The target is a bacterial DUF211 domain-containing protein.

Target sequence: MESVKRVVLDVLKPHQPNALEFSKAIAEVGNDYRVKLTVVEVDENTETLQIEIIGSSIDFEAVQATITSLGGSLHSIDEVEVLSEEDTE

Starting minibinder sequence: MVRVEVHKPDGSIETDTVPRSEISAFLMRLAREFVPESEPGGYYDLRVYFFDENGEIIQRTLLRLERAN

Computed backbone of the complex, before any changes:
Amino acid sequence: MESVKRVVLDVLKPHQPNALEFSKAIAEVGNDYRVKLTVVEVDENTETLQIEIIGSSIDFEAVQATITSLGGSLHSIDEVEVLSEEDTE
Amino acid sequence: MVRVEVHKPDGSIETDTVPRSEISAFLMRLAREFVPESEPGGYYDLRVYFFDENGEIIQRTLLRLERAN
């Protein structure tokens, strides 16, 4: 079975909510998510972020929905790491 | 629609087209399709490039497939 263990996303967000609140909201999607948010560029109205999420099984659709609900826009999926576990017979 | 190139570790390239709204679903399908069943304890990197109608790259994704052992 396959599970997503790590994603790195390029996200555009409005200035609010701030990076801390944005990070907390994403981390709350899963029980064991670890979120690293880096502000790459700041423009007049928006901020470009690189967001790394690590977890045992990341629910990407829920993460994307959370980003959108906060006013963010997913620009790019830069990295995805998937763990394939042997199908037990 | 965007054009996709999937670059495999052996240097071969597979091509496809997908709707822009389906890029994330496409990546998840690739992850499921390229399971390295014969090489336990290994991993397999796909470099996936998405191009617009003008040939400009709009997304570069490193998809790493790791097999538990």
């Amino acid at each position: 079975m396959e599970s997503v263990k790590r994603v790195v996303l390029d996200v555009l967000k409005p200035h609010q909510p701030n990076a801390l609140e944005f990070s907390k909201a994403i981390a709350e999607v899963g029980n064991d998510y670890r979120v690293k948010l880096t502000v790459v560029e700041v423009d007049e109205n928006t901020e470009t972020l690189q967001i790394e999420i690590i977890g045992s099984s990341i629910d990407f659709e829920a993460v994307q929905a959370t980003i959108t609900s906060l006013g963010g826009s997913l620009h790019s999926i830069d990295e995805v790491e998937v763990l394939s576990e042997e199908d037990t017979e | 629609m965007v054009r996709v190139e999937v670059h495999k570790p052996d240097g071969s390239i597979e091509t496809d087209t997908v709707p822009r709204s389906e890029i994330s679903a496409f990546l998840m399908r690739l992850a499921r399709e390229f399971v390295p069943e014969s090489e336990p304890g290994g991993y397999y990197d796909l470099r996936v490039y998405f191009f617009d109608e003008n040939g400009e790259i709009i997304q570069r994704t490193l998809l790493r497939l790791e097999r538990a052992n």

Every structure here is predicted, and every binding outcome is inferred from those predictions rather than measured.

What happens when the binder changes from E to R at position 66? The mutation is predicted to be beneficial. E66 sits near the like charge of target E81, whereas R66 forms a salt bridge with it and keeps the backbone hydrogen bonds to target V82 and S84. Turning repulsion into attraction probably explains the gain, and this mutant becomes the running best.

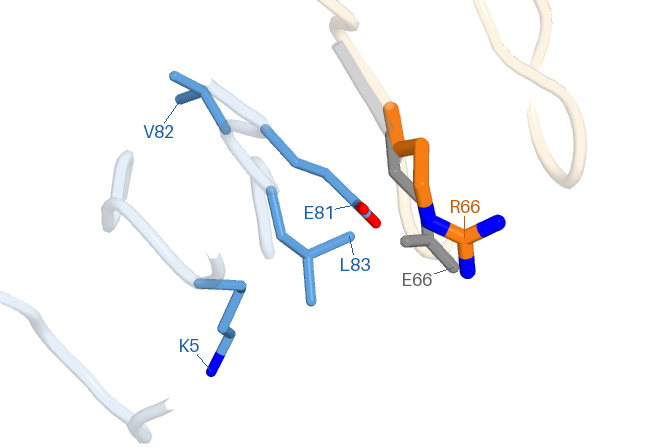
E to R at position 66, with the old side chain gray, the new one orange, and target K5, E81, V82 and L83 blue. These views use one predicted model apiece and draw its polar contacts as dashes; the text counts only contacts that most of the models share.

With R66 in place, how does R to M at position 60 fare? It is predicted to be neutral. Either side chain only grazes target I77 and D78, so little seems to be at stake. The running best keeps R60.

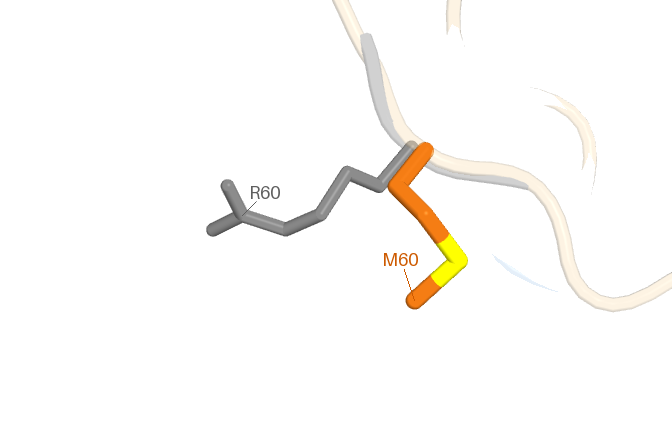
R to M at position 60, with no target residue close enough to draw.

What about A to R at position 31, R to K at position 60 and L to M at position 63 together? The predicted loss is large. R31 extends beyond target V82 to V4, K60 stays peripheral, and M63 still rests on target V80, while binder V35 leaves target S84. A long, charged side chain may suit the target's valines poorly, but no mutation is isolated.

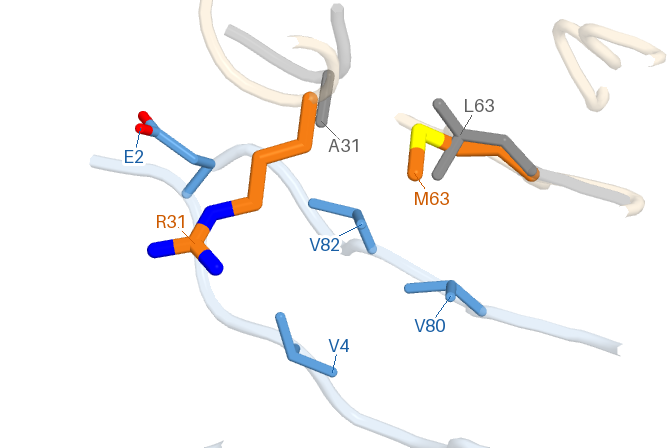
A to R at position 31 and L to M at position 63, with target E2, V4, V80 and V82.

How does S to F at position 24 compare with the running best? It is expected to enhance affinity. From the binder's helix, serine lies against target F60, while phenylalanine also reaches target I77 and V80. The ring probably buries this hydrophobic patch better than a small polar group can. F24 is carried forward.

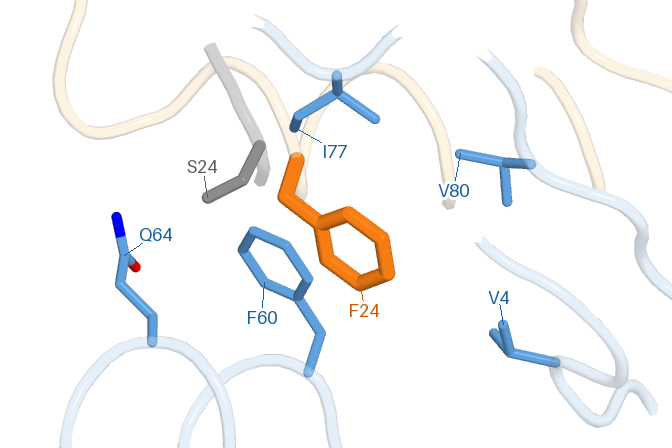
S to F at position 24, with target V4, F60, Q64, I77 and V80.

What follows from L to Y at position 27? The mutant ranks far worse. Y27 retains leucine's contact with target I77 and adds target V80, but binder F24 loses its own hold on I77. The bulkier side chain may crowd its neighbor or bring a hydroxyl into nonpolar surroundings.

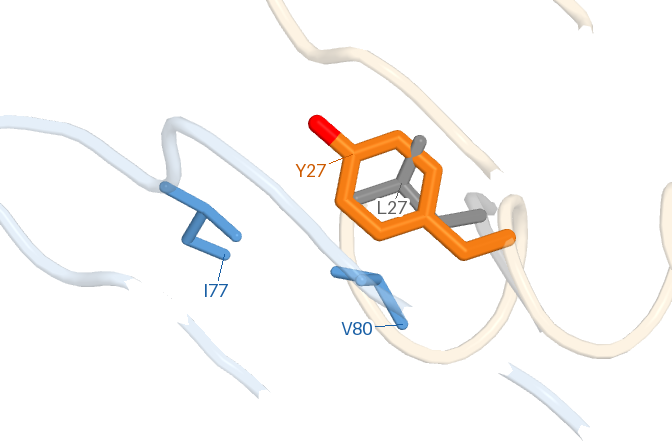
L to Y at position 27, with target I77 and V80.

What is the effect of I to R at position 23? The ranking is about the same. Isoleucine brushes target I77, and arginine instead hydrogen bonds to the backbone of target H75. The cost of ordering a flexible side chain may offset that bond. The running best is unchanged.

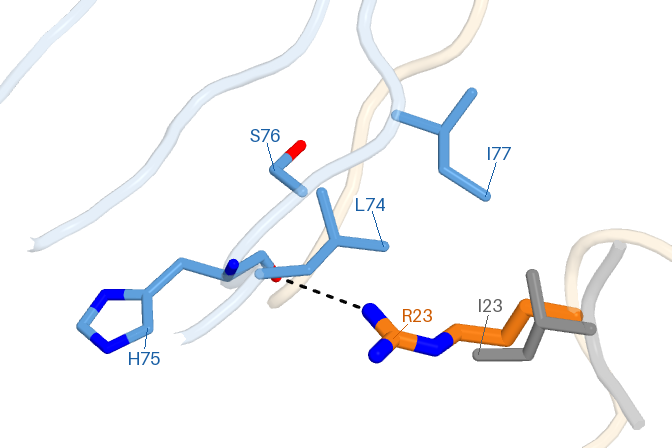
I to R at position 23, with target L74, H75, S76 and I77.

How does S to V at position 38 fare? The predicted effect is neutral. Neither residue makes a lasting contact with the target from this loop, which likely explains the indifference. The running best stays as it is.

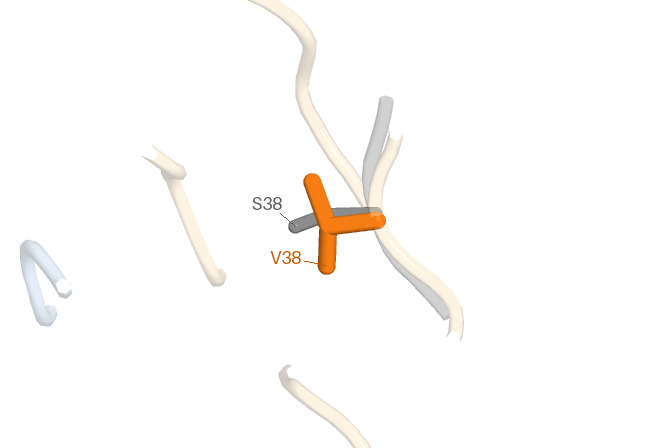
S to V at position 38, with no target residue close enough to draw.

What comes of M to Y at position 28, Q to F at position 59 and R to Q at position 64? They are expected to reduce affinity sharply. Y28 trades target V82 for contact with target E2, including a hydrogen bond. F59 cannot make glutamine's hydrogen bond to the backbone of target I77, while binder Q64 preserves the strand pairing. Either lost contact could matter, and their effects cannot be separated.

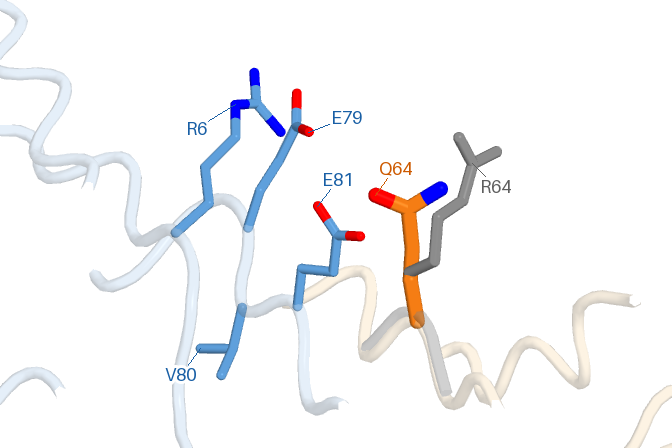
R to Q at position 64, with target R6, E79, V80 and E81.

Where does F to D at position 24 rank? It ranks far worse than the running best. Aspartate still meets target F60 but gives up target I77 and V80. The hydrophobic patch loses its cover and faces a charge that is costly to remove from water, both plausible reasons for the drop.

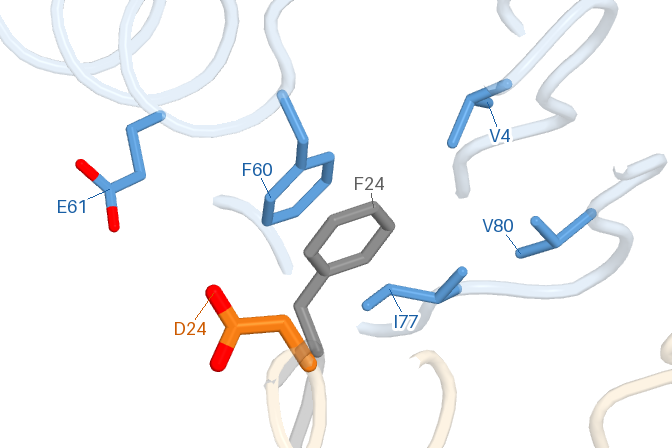
F to D at position 24, with target V4, F60, E61, I77 and V80.

What does L to V at position 65 do? It is predicted to be deleterious. Leucine, on the binder's pairing strand, sits against target V82, whereas valine only skims V82 and S84. Binder L62 also loses contact with target E79. Valine may supply too little hydrophobic bulk, whether at the interface or within the binder.

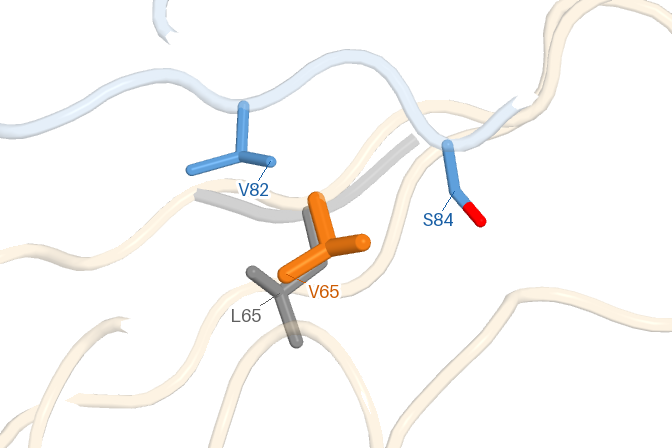
L to V at position 65, with target V82 and S84.

What if L to V at position 65 comes with R to Y at position 60 and R to A at position 67? The predicted effect is negative. Y60 remains marginal, V65 again loosens from target V82, and A67 gives up a salt bridge with target E86. Since V65 ranks worse alone, it may be enough to account for this result.

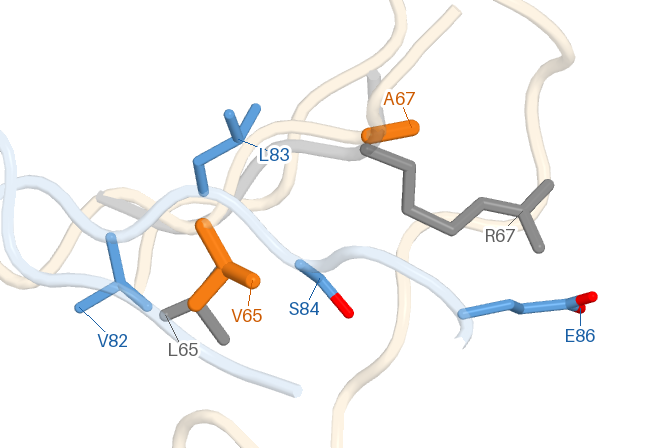
R to A at position 67 and L to V at position 65, with target V82, L83, S84 and E86.

How do M to F at position 28, Y to K at position 43 and Q to H at position 59 fare together? The result is a predicted loss. F28 exchanges target V82 for F60 and I77, K43 drops a faint contact with target E81, and H59 lacks the hydrogen bond to target I77. Binder R66 also loses its salt bridge, although R64 gains one with target E79. No single cause can be assigned.

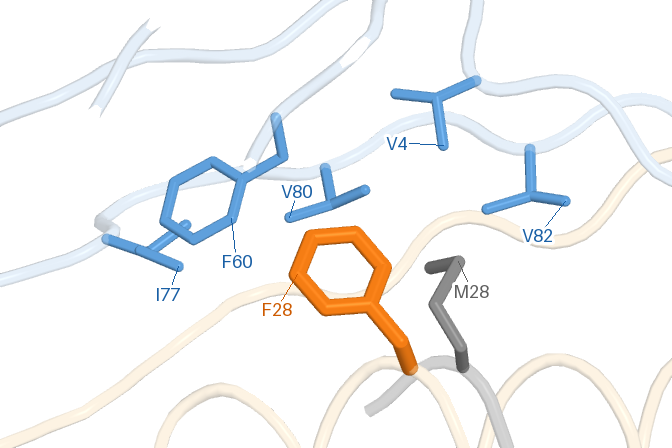
M to F at position 28, with target V4, F60, I77, V80 and V82.

What about A to D at position 31, R to F at position 67 and A to Y at position 68? This mutant is predicted to be strongly deleterious. In the running best, A31 meets target V82, R67 pairs with target E86, and A68 bonds to the backbone of target S84. The mutant cannot be placed reliably on the target, so its contacts offer no explanation. A charge beside target V82 is one possible cause.

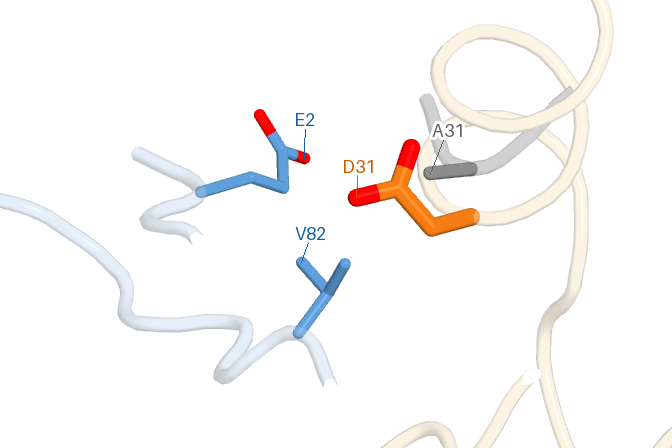
A to D at position 31, with target E2 and V82.

What results from I to R at position 23, S to V at position 38 and L to I at position 65? The combination gives a predicted gain, and all three mutations join the running best. R23 bonds to the backbone of target H75, V38 has no stable partner, and I65 touches target V82 more lightly than leucine does. The first two are neutral separately, which hints at isoleucine or a joint effect. Isoleucine keeps the bulk that valine lacks, but it is not tested alone, and the contacts do not explain the gain.

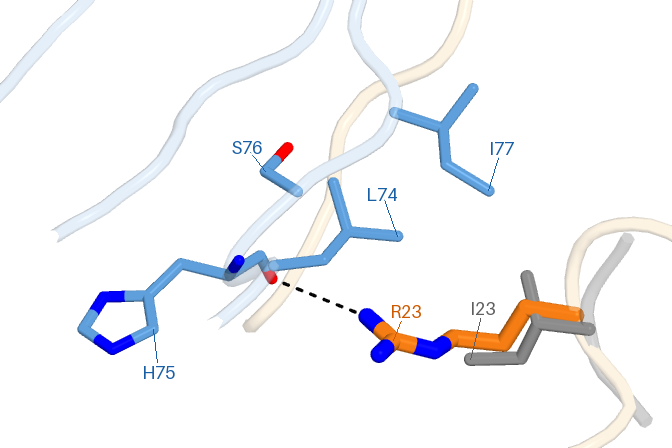
I to R at position 23, with target L74, H75, S76 and I77.

How does a mutant with F to D at position 24, T to V at position 61 and L to R at position 62 compare? It ranks far worse. D24 hardly reaches the hydrophobic patch, and V61 lacks the hydroxyl that bonds to the backbone of target I77. R62 adds a salt bridge with target E79 without rescuing the design. D24 is the likeliest cause, given its large predicted loss alone.

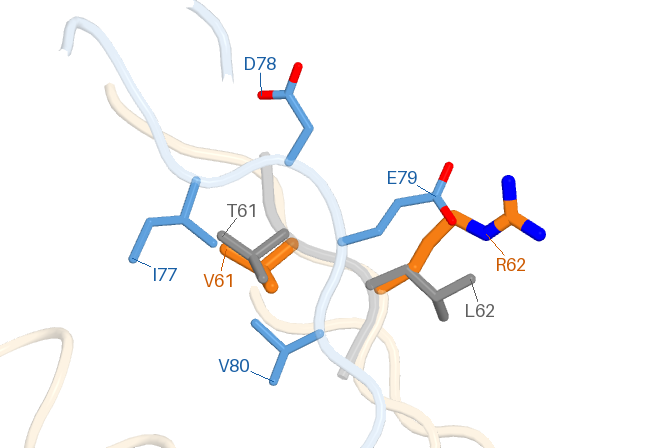
L to R at position 62 and T to V at position 61, with target I77, D78, E79 and V80.

What happens with R to D at position 60, L to G at position 62 and R to N at position 64? The predicted effect is strongly negative. The binder shifts, and N64 takes over the backbone bonds that L62 makes with target D78 and V80. D60 loses touch with the target, and binder F24 slides off target V80. Flexible glycine may weaken the strand, and the lost positive charge may matter beside this acidic edge.

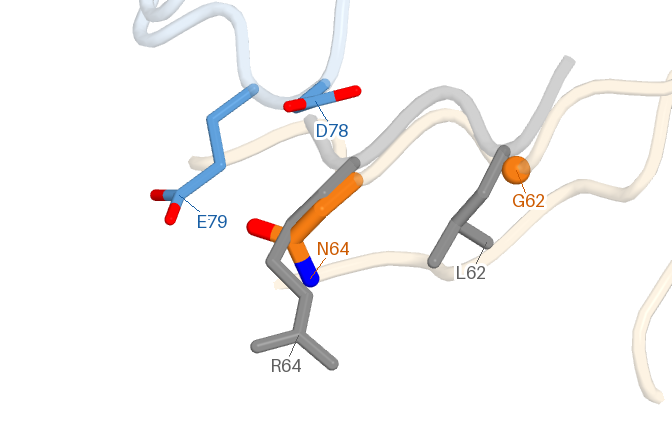
R to N at position 64 and L to G at position 62, with target D78 and E79 and the old binder laid onto the new pose.

What comes of L to D at position 27, L to P at position 62 and R to E at position 67? They are expected to reduce affinity greatly. The binder is displaced, and P62 loses the backbone bonds to target D78 and V80. D27 puts a charge against target I77, while E67 makes only glancing contacts. Proline has no backbone NH to donate and plausibly breaks the pairing, though the other mutations may contribute.

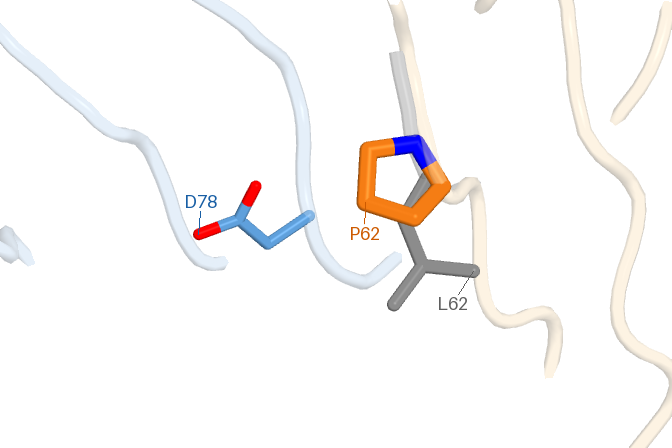
L to P at position 62, with target D78 and the old binder laid onto the new pose.

The best design overall carries I to R at position 23, S to F at position 24, S to V at position 38, L to I at position 65 and E to R at position 66. It ranks far better than the start, and its interface is predicted with confidence.

Final sequence: MVRVEVHKPDGSIETDTVPRSERFAFLMRLAREFVPEVEPGGYYDLRVYFFDENGEIIQRTLLRIRRAN

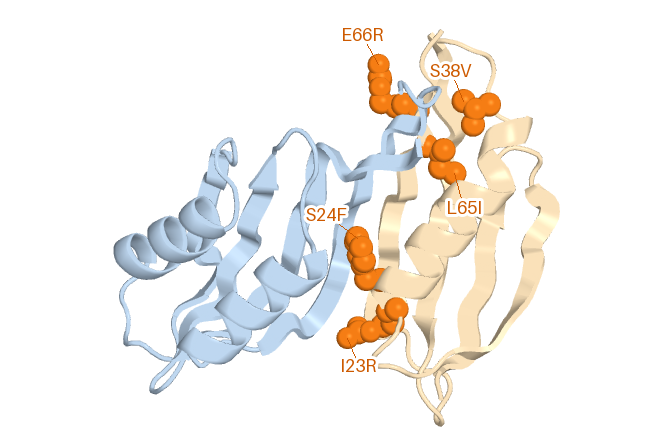
The whole final complex, with the target pale blue, the binder pale orange and the side chains that differ from the start as orange spheres.

The predictions favor a binder that pairs a strand with the target's edge, through backbone bonds from binder positions 62, 64, 66 and 68 to target D78, V80, V82 and S84. Along that strand, they favor a positive residue at position 66 facing target E81, and leucine or isoleucine over valine at position 65. The best design also keeps polar Q59 and T61, which bond to the backbone of target I77, although neither is tested alone.

On the binder's helix, the predictions favor an aromatic ring at position 24 over target F60, I77 and V80, with leucine beside it at position 27. Nonpolar M28 and small A31 complete the packing, on less direct evidence. Binder positions 23, 38 and 60 tolerate the single mutations tried. The predictions argue against aspartate at position 24 and tyrosine at position 27 and, from combined mutants only, against charges at positions 27 and 31 and glycine or proline at position 62.